# Fitting a nanobody to a Streptomyces integrase

A tryptophan sits on a helix of our target, an integrase from Streptomyces, possibly just one domain of it. Nearby helices carry leucines, a phenylalanine and many arginines. The binder is a nanobody.

Target sequence: MRFHPFPDDLVTAQRSWTATYEELAHPHATSTTLLRRRLLRLSVQLHFHPYWAHPRPAAGRAELRQLVREQRASRGRTA

Starting nanobody: QVQLQESGGGLVQAGGSLRLSCVASGRTFSSLTDVWFRQAPGKERKFVAAILDDETEYAESVKGRFTISRDNAKNTVHLQMNSLKPEDTAVYYCHSIGRDNTDSYWGKGTQVTVSS

Folding the sequences together gives this model.
């Protein structure tokens, strides 16, 4: 398991954001109102999470996004 | 770099209206989510409203009185504030979140003062 400084709820929120964004980007996506509302709420949750209140957080938003991308790319290998 | 500039604040009597604008300048920046916050003296910054495409969200204290909108052609976000109350007095900040979910920017704030 790789170490990261992010709280679990922040990683979960980023994972959900990424999945929702990708689902909304599909051609002929359905339920787009629900997906957009979810994306809006997750965007607010992610960007105003208490983790970012620290003046110099150990890792930034780009690192969080990259962590989730790596986890998604490897998820089938751990099943 | 991207700079956000709020405008439209000022002094207004209770029951009045103001329209705030937030314009992005500098590099081209494609916003995904725009948010208005406000902060009264000695208080923490509080959520007011957010917009993503045609979906909006409001703090309960402003529902029915405030309307957030976005003009993508002008890269501008607006906050129409009607039926203003003294408790709406605050510095209002815009915050824009980019489509990559990593770039985000705060404006410098605009003062809104509602007198009774």
């Amino acid at each position: 398991m790789r170490f990261h400084p992010f709280p679990d709820d922040l990683v979960t929120a980023q994972r959900s954001w990424t999945a929702t964004y990708e689902e909304l980007a599909h051609p002929h996506a359905t339920s787009t109102t629900l997906l957009r509302r979810r994306l809006l709420r997750l965007s607010v949750q992610l960007h105003f999470h208490p983790y970012w209140a620290h003046p110099r957080p150990a890792a930034g938003r780009a690192e969080l996004r990259q962590l989730v991308r790596e986890q998604r790319a490897s998820r089938g290998r751990t099943a | 770099q991207v700079q956000l500039q709020e405008s439209g604040g000022g002094l207004v009597q209770a029951g009045g209206s103001l329209r705030l604008s937030c314009v992005a300048s500098g590099r081209t920046f494609s916003s995904l989510t725009d948010v208005w916050f406000r902060q009264a003296p000695g208080k923490e910054r509080k959520f007011v409203a957010a917009i993503l495409d045609d979906e909006t969200e409001y703090a309960e204290s402003v529902k029915g009185r405030f309307t957030i909108s976005r003009d993508n052609a002008k890269n501008t976000v607006h906050l129409q504030m009607n039926s203003l109350k003294p408790e709406d007095t605050a510095v209002y900040y815009c915050h824009s979140i980019g489509r990559d979910n990593t770039d985000s920017y705060w404006g410098k704030g605009t003062q809104v003062t509602v007198s009774s």

Every structure here is predicted, and every verdict on binding is computed from those structures rather than measured. Numbering runs sequentially along each chain, with no antibody scheme. Mutations are always in the binder, and each design is compared with the baseline, the best so far.

## CDR3 and CDR1

Q: In CDR3, the backbone of the binder's Asp100 hydrogen-bonds to target Arg65, and its Thr102 lies against target Arg61 and Arg65. Could you say whether aspartate 100 to glutamate, with threonine 102 to proline, is favourable?

A: No, the prediction is unfavourable. No reliable pose emerges, so new contacts cannot be read. Proline restricts the backbone and may bend this loop awkwardly, but either mutation could be responsible.

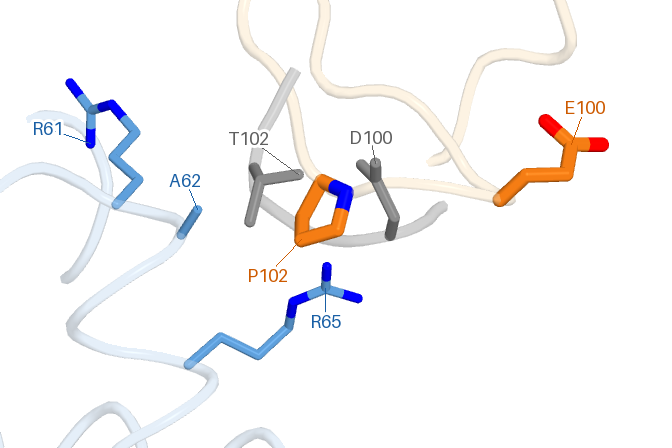
Aspartate 100 to glutamate and threonine 102 to proline, overlaid on the baseline pose near Arg61 and Arg65, with old side chains gray, new ones orange and target residues blue. Here and below, any dashes link polar atoms that lie close in one sampled model; a bond that most other predictions lack is treated as absent in the text.

Q: The binder's Leu32, in CDR1, rests on target Trp17 and Leu39, and its Ile97 on target His47. Is it improved by leucine 32 to phenylalanine and isoleucine 97 to glutamate?

A: It appears not; predicted binding worsens. The docking becomes uncertain. A ring may crowd the leucine's place, and a charge may be a poor substitute for nonpolar contact.

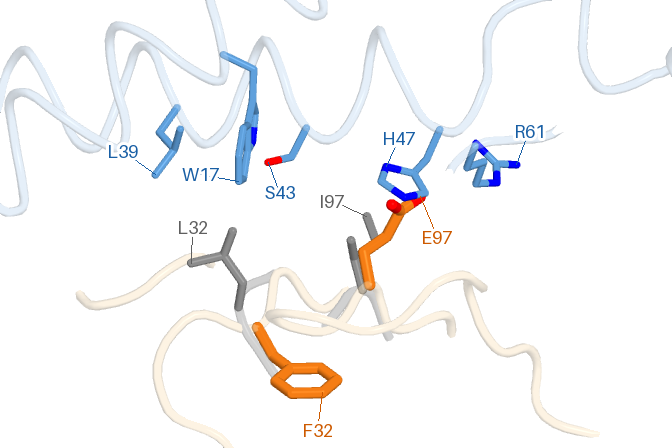
Leucine 32 to phenylalanine and isoleucine 97 to glutamate, overlaid on the baseline pose near target Trp17, Leu39 and His47.

## CDR2 and the neighbouring loops

Q: The binder's Glu57, in CDR2, forms salt bridges with target Arg37 and Arg41 and touches Leu40. Would glutamate 57 to tyrosine, with leucine 32 to tyrosine at the Trp17 contact, make binding worse or better?

A: Worse, by prediction, with no trustworthy pose. Two bulky rings may be hard to accommodate.

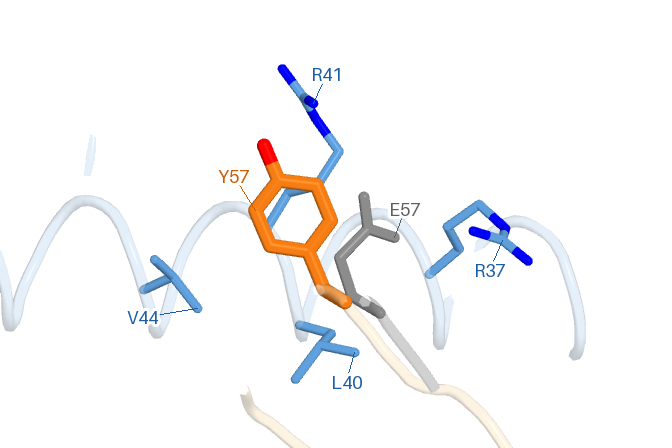
Glutamate 57 to tyrosine, near target Arg37, Leu40, Arg41 and Val44.

Q: The binder's Asp54 grazes target Arg36. Its Glu55 lies against Arg36 and pairs with Arg37, which its Thr56 backbone also hydrogen-bonds. Are aspartate 54 to valine, glutamate 55 to arginine and threonine 56 to arginine favourable?

A: No, they are predicted to be strongly unfavourable. The model cannot place the binder with confidence. Trading two acids for two positive charges beside target arginines probably turns attraction into repulsion.

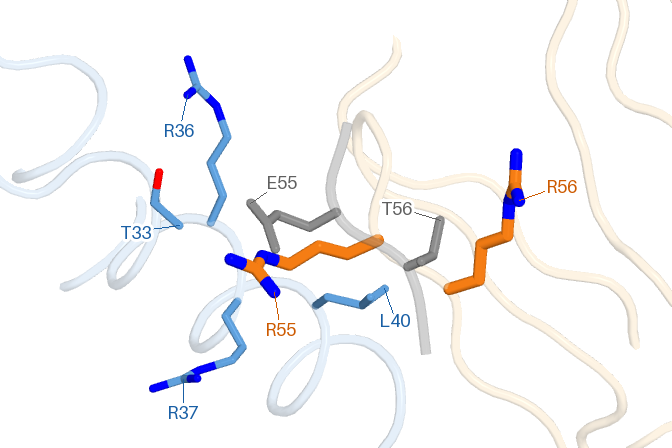
Glutamate 55 to arginine and threonine 56 to arginine, near target Arg36 and Arg37.

Q: The binder's Ile51 just reaches target Leu40, its Arg99 brushes Trp17 and Tyr21, and its Asp100 backbone bonds to Arg65. Is it improved by isoleucine 51 to leucine, arginine 99 to tyrosine and aspartate 100 to serine?

A: It appears not; modelled binding worsens. The pose is unsettled, and the light original contacts offer little explanation.

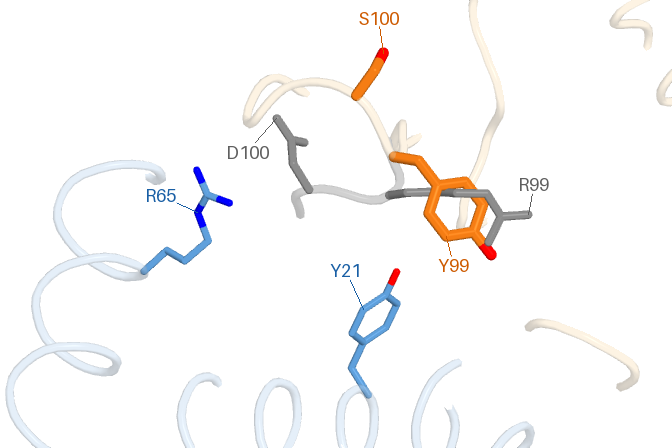
Arginine 99 to tyrosine and aspartate 100 to serine, overlaid on the baseline pose near target Tyr21 and Arg65.

Q: The binder's Leu32 covers target Trp17 and Leu39, its Asp53 pairs with Arg36, and its Ser104 skims His47. Would leucine 32 to glutamine, aspartate 53 to asparagine and serine 104 to glutamate make it worse or better?

A: Worse, the model says, and no dependable pose results. Making a greasy contact polar and neutralising a salt-bridge partner are both plausible costs.

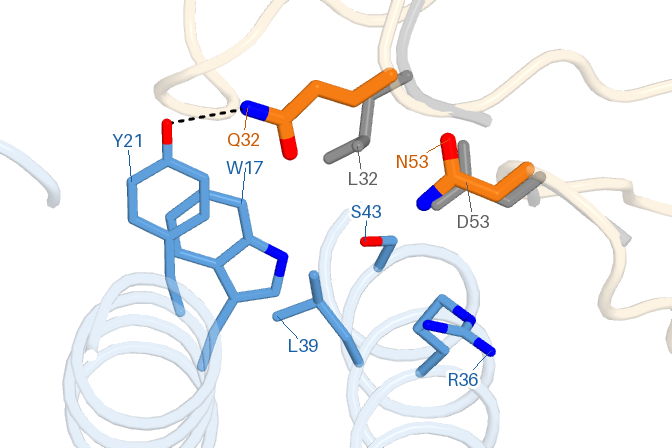
Leucine 32 to glutamine and aspartate 53 to asparagine, near target Trp17, Arg36 and Leu39.

Q: The binder's Leu52 nestles against target Arg36, Leu39 and Leu40, while its Arg99 only brushes Trp17 and Tyr21. Is leucine 52 to glycine, with arginine 99 to lysine, favourable?

A: No, it is computed to be unfavourable, and the placement is doubtful. Lysine keeps the charge, whereas glycine removes a whole packing side chain, making it the likelier cause.

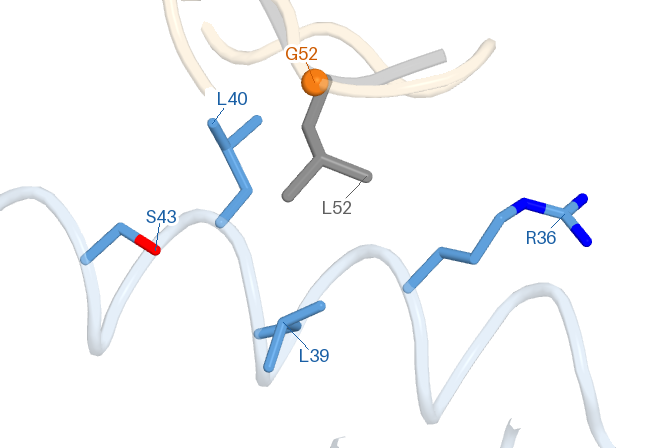
Leucine 52 to glycine, near target Arg36, Leu39 and Leu40.

Q: The binder's Asn101 leans on target Trp17, next to the Asp100 backbone bond with target Arg65. Do aspartate 100 to asparagine and asparagine 101 to phenylalanine improve it?

A: It appears not; expected binding worsens. A ring beside tryptophan could stack, but no credible pose supports that here. The starting design remains the baseline.

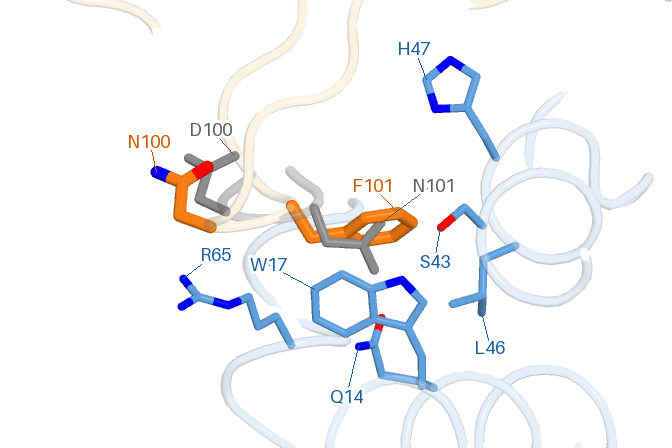
Aspartate 100 to asparagine and asparagine 101 to phenylalanine, near target Trp17 and Arg65.

Q: The binder's Glu57 bridges target Arg37 and Arg41, and its Asp100 backbone bonds to Arg65. Would glutamate 57 to leucine and aspartate 100 to proline make it worse or better?

A: Better, by prediction, and this becomes the baseline. The binder's Leu57 gives up the salt bridges and settles on target Leu40 and Val44. Its Pro100 meets target Trp17 and Tyr21, with a backbone bond to Arg69.

Elsewhere, the binder's Leu32 reaches target Tyr21, and its Asp54 and Asp103 pair with Arg36 and Arg65 respectively, though a few contacts lapse, including binder Asn101 on Trp17. Both new side chains find hydrophobic partners, which may explain the gain, but we cannot divide the credit.

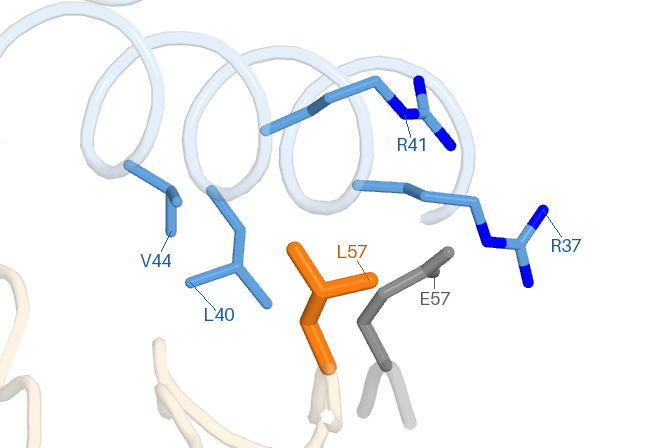
Glutamate 57 to leucine, near target Arg37, Leu40, Arg41 and Val44.

## Around target Ser43 and Arg65

Q: The binder's Thr33 touches and hydrogen-bonds target Ser43, and its Thr102 backbone now bonds to Arg65. Are threonine 33 to valine and threonine 102 to glycine favourable?

A: Yes, the prediction is favourable, and both carry forward. The binder's Val33 stays against target Ser43 without the hydrogen bond. Its Gly102 hardly touches the target, and its Asn101 takes over the backbone bond to Arg65. Perhaps glycine lets the loop relax.

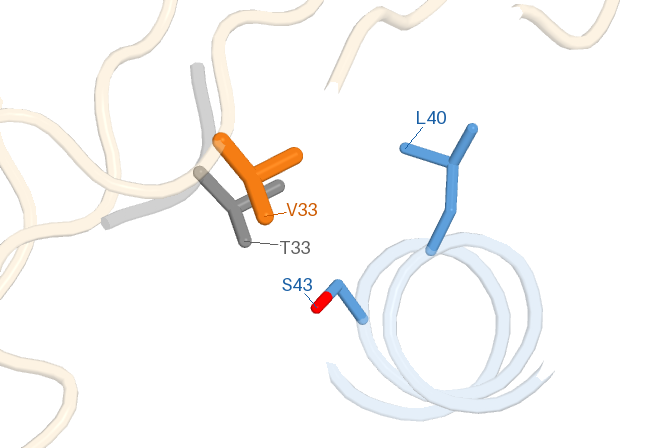
Threonine 33 to valine, near target Leu40 and Ser43.

Q: The binder's Gly98 has no stable contact, its Asn101 backbone bonds to target Arg65, and its Asp103 pairs with that arginine. Is it improved by glycine 98 to leucine, asparagine 101 to aspartate and aspartate 103 to glutamate?

A: It appears so in the model, giving a new baseline. The binder's Leu98 makes no lasting contact, its Asp101 keeps the backbone bond, and its Glu103 loses the salt bridge. Its Val33 gains target Leu40. Extra negative charge near arginines may help, though the contacts explain little.

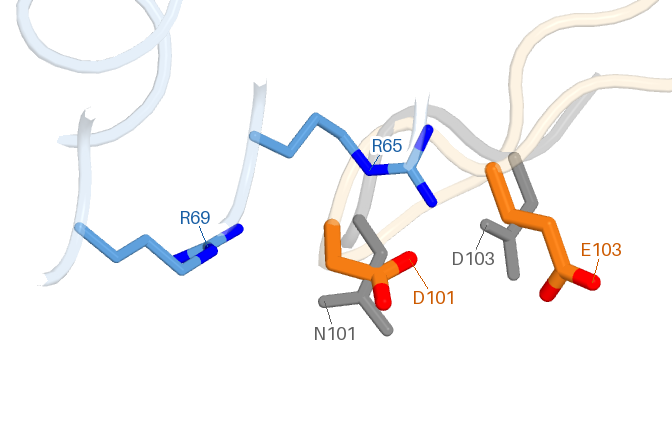
Asparagine 101 to aspartate and aspartate 103 to glutamate, near target Arg65 and Arg69.

## From target Phe48 to Arg36

Q: The binder's Val35 sits against target Phe48, and its Ala50 grazes Leu40 and Val44. Would valine 35 to threonine and alanine 50 to serine make it worse or better?

A: Worse, as modelled. The binder's Thr35 loses target Phe48 and its Ser50 stays peripheral. Its Phe47 picks up Phe48 and its Ile97 shifts from His47 to Trp17, without making up the loss. Hydroxyls probably suit this oily surface poorly.

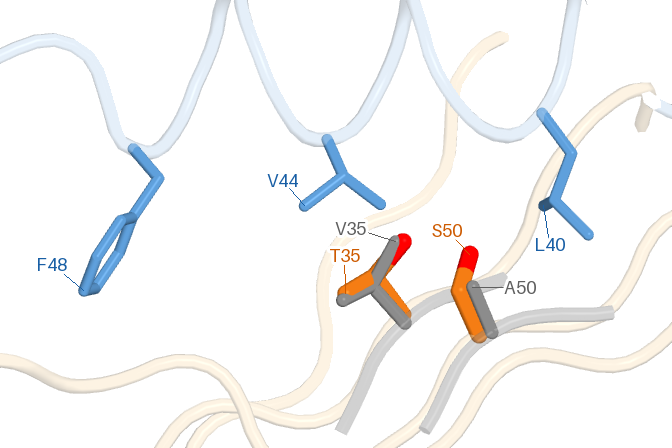
Valine 35 to threonine and alanine 50 to serine, near target Leu40, Val44 and Phe48.

Q: The binder's Leu32 spans target Trp17, Tyr21 and Leu39, its Asp54 pairs with Arg36, and its Gly102 skims Trp17 and Arg65. Are leucine 32 to valine, aspartate 54 to leucine and glycine 102 to serine favourable?

A: No, the predicted loss is large. The binder's Val32 keeps only target Tyr21, its Leu54 loses contact, and its Ser102 just brushes Trp17. Its Glu55 also lets go of Arg36. Thinner packing and lost charge pairing probably add up.

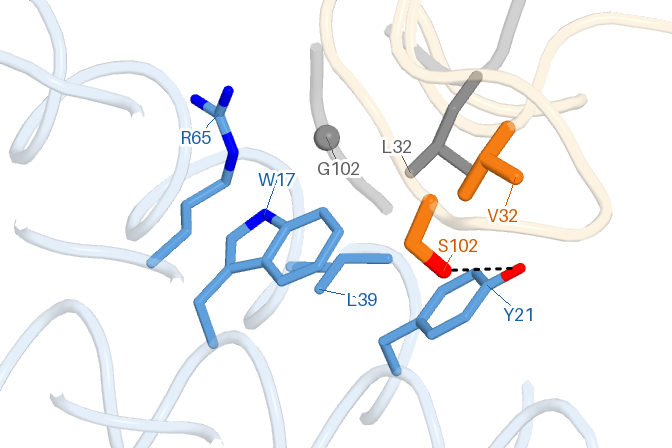
Leucine 32 to valine and glycine 102 to serine, near target Trp17, Tyr21, Leu39 and Arg65.

Q: The binder's Glu55 pairs with target Arg36 and Arg37, while its Ser104 lightly touches His47 and Arg61. Do glutamate 55 to alanine and serine 104 to isoleucine improve it?

A: It appears not; computed binding worsens. Both new residues merely graze the target, and the binder's Arg99 loses target Tyr21, although its Phe47 gains Phe48. The missing salt bridges are the likeliest cost.

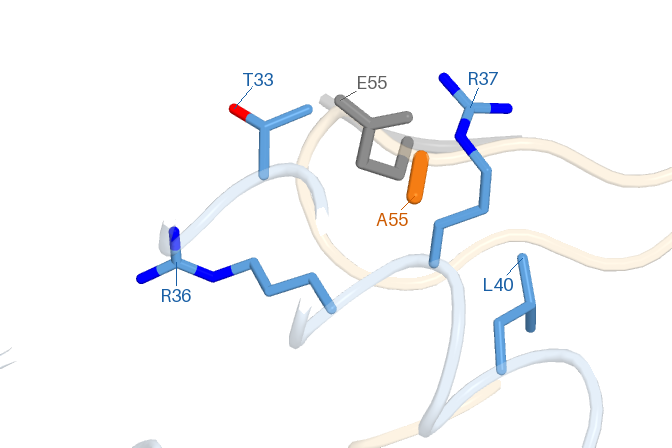
Glutamate 55 to alanine, near target Arg36, Arg37 and Leu40.

## The start of CDR1 and the span of CDR3

Q: Neither Phe29 nor Ser31 of the binder touches the target consistently. Would phenylalanine 29 to serine and serine 31 to isoleucine make it worse or better?

A: Far better, by prediction, and both join the baseline. Neither new residue makes steady contact, yet the binder's framework Glu44 and Phe47 reach target Ala53 and Phe48 respectively, and its Ile97 gains Trp17. Its Val33 leaves Ser43, and its His95 loses a hydrogen bond to His47. The effect seems indirect, perhaps through a reshaped CDR1.

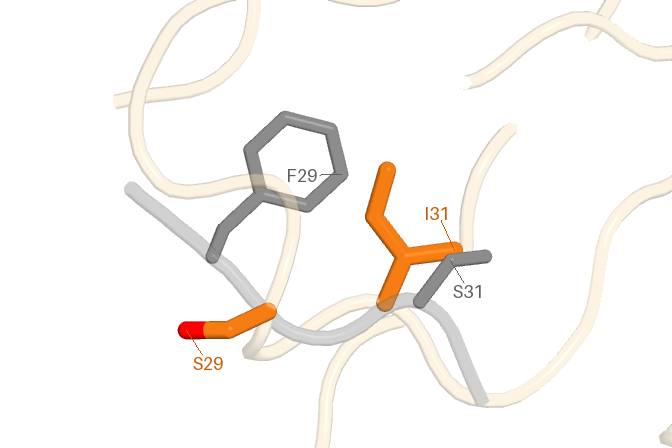
Phenylalanine 29 to serine and serine 31 to isoleucine, with the old binder overlaid on the new pose and no target residue close enough to draw.

Q: The binder's His95 rests on target His47, which its Gly102 backbone now hydrogen-bonds. Are histidine 95 to isoleucine and glycine 102 to methionine favourable?

A: No, the prediction is unfavourable. The binder's Ile95 only grazes target Phe48. Its Met102 keeps the backbone bond and adds target Trp17, Ser43 and Leu46, and new hydrogen bonds form nearby. However, its Leu32 loses Tyr21 and the newly gained framework contacts vanish. Local gains may come at the expense of the wider fit.

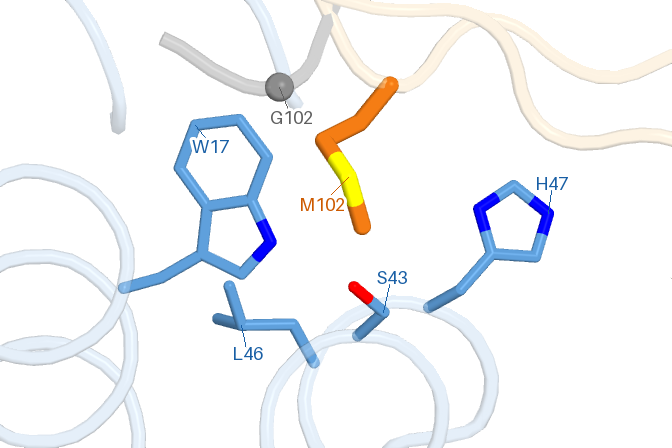
Glycine 102 to methionine, near target Trp17, Ser43, Leu46 and His47.

## What the target asks of a binder

The best design is the baseline that gained Ser29 and Ile31. It is predicted to bind far better than the start, with a confidently modelled interface.

Final nanobody: QVQLQESGGGLVQAGGSLRLSCVASGRTSSILVDVWFRQAPGKERKFVAAILDDETLYAESVKGRFTISRDNAKNTVHLQMNSLKPEDTAVYYCHSILRPDGESYWGKGTQVTVSS

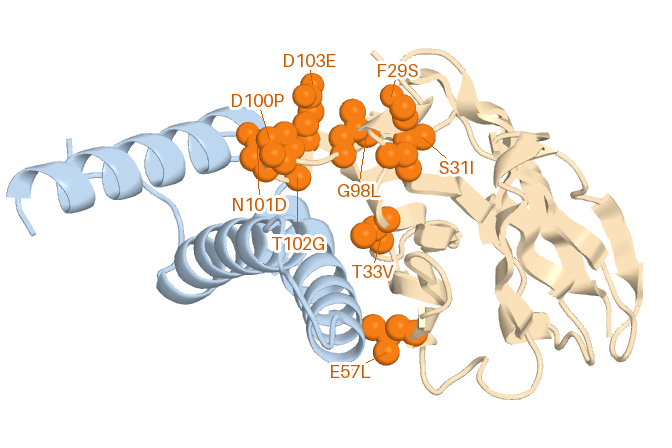
The final complex, with the target pale blue, the binder pale orange and side chains that differ from the start as orange spheres.

The predictions favour a hydrophobic centre. The binder's Leu32, Ile97 and Pro100 cover target Trp17 and Tyr21 between them. Its Val33, Leu52 and Leu57 gather around target Leu40, and its Val35, Phe37 and Phe47 around Phe48.

At the edges they favour acids: binder Asp53, Asp54 and Glu55 facing target Arg36 and Arg37, and binder Asp101 facing Arg65 and Arg69. Position 57 shows that a salt bridge can be dispensable where nonpolar packing is available. The best design also keeps His95 and Gly102 against target His47, and its CDR1 suggests that residues outside the interface matter.

The predictions argue against removing or reversing the negative charge at binder positions 53 to 55, resizing Leu32, stripping Leu52 or putting hydroxyls at 35 and 50. Since every design combines mutations, each single-position lesson remains an inference.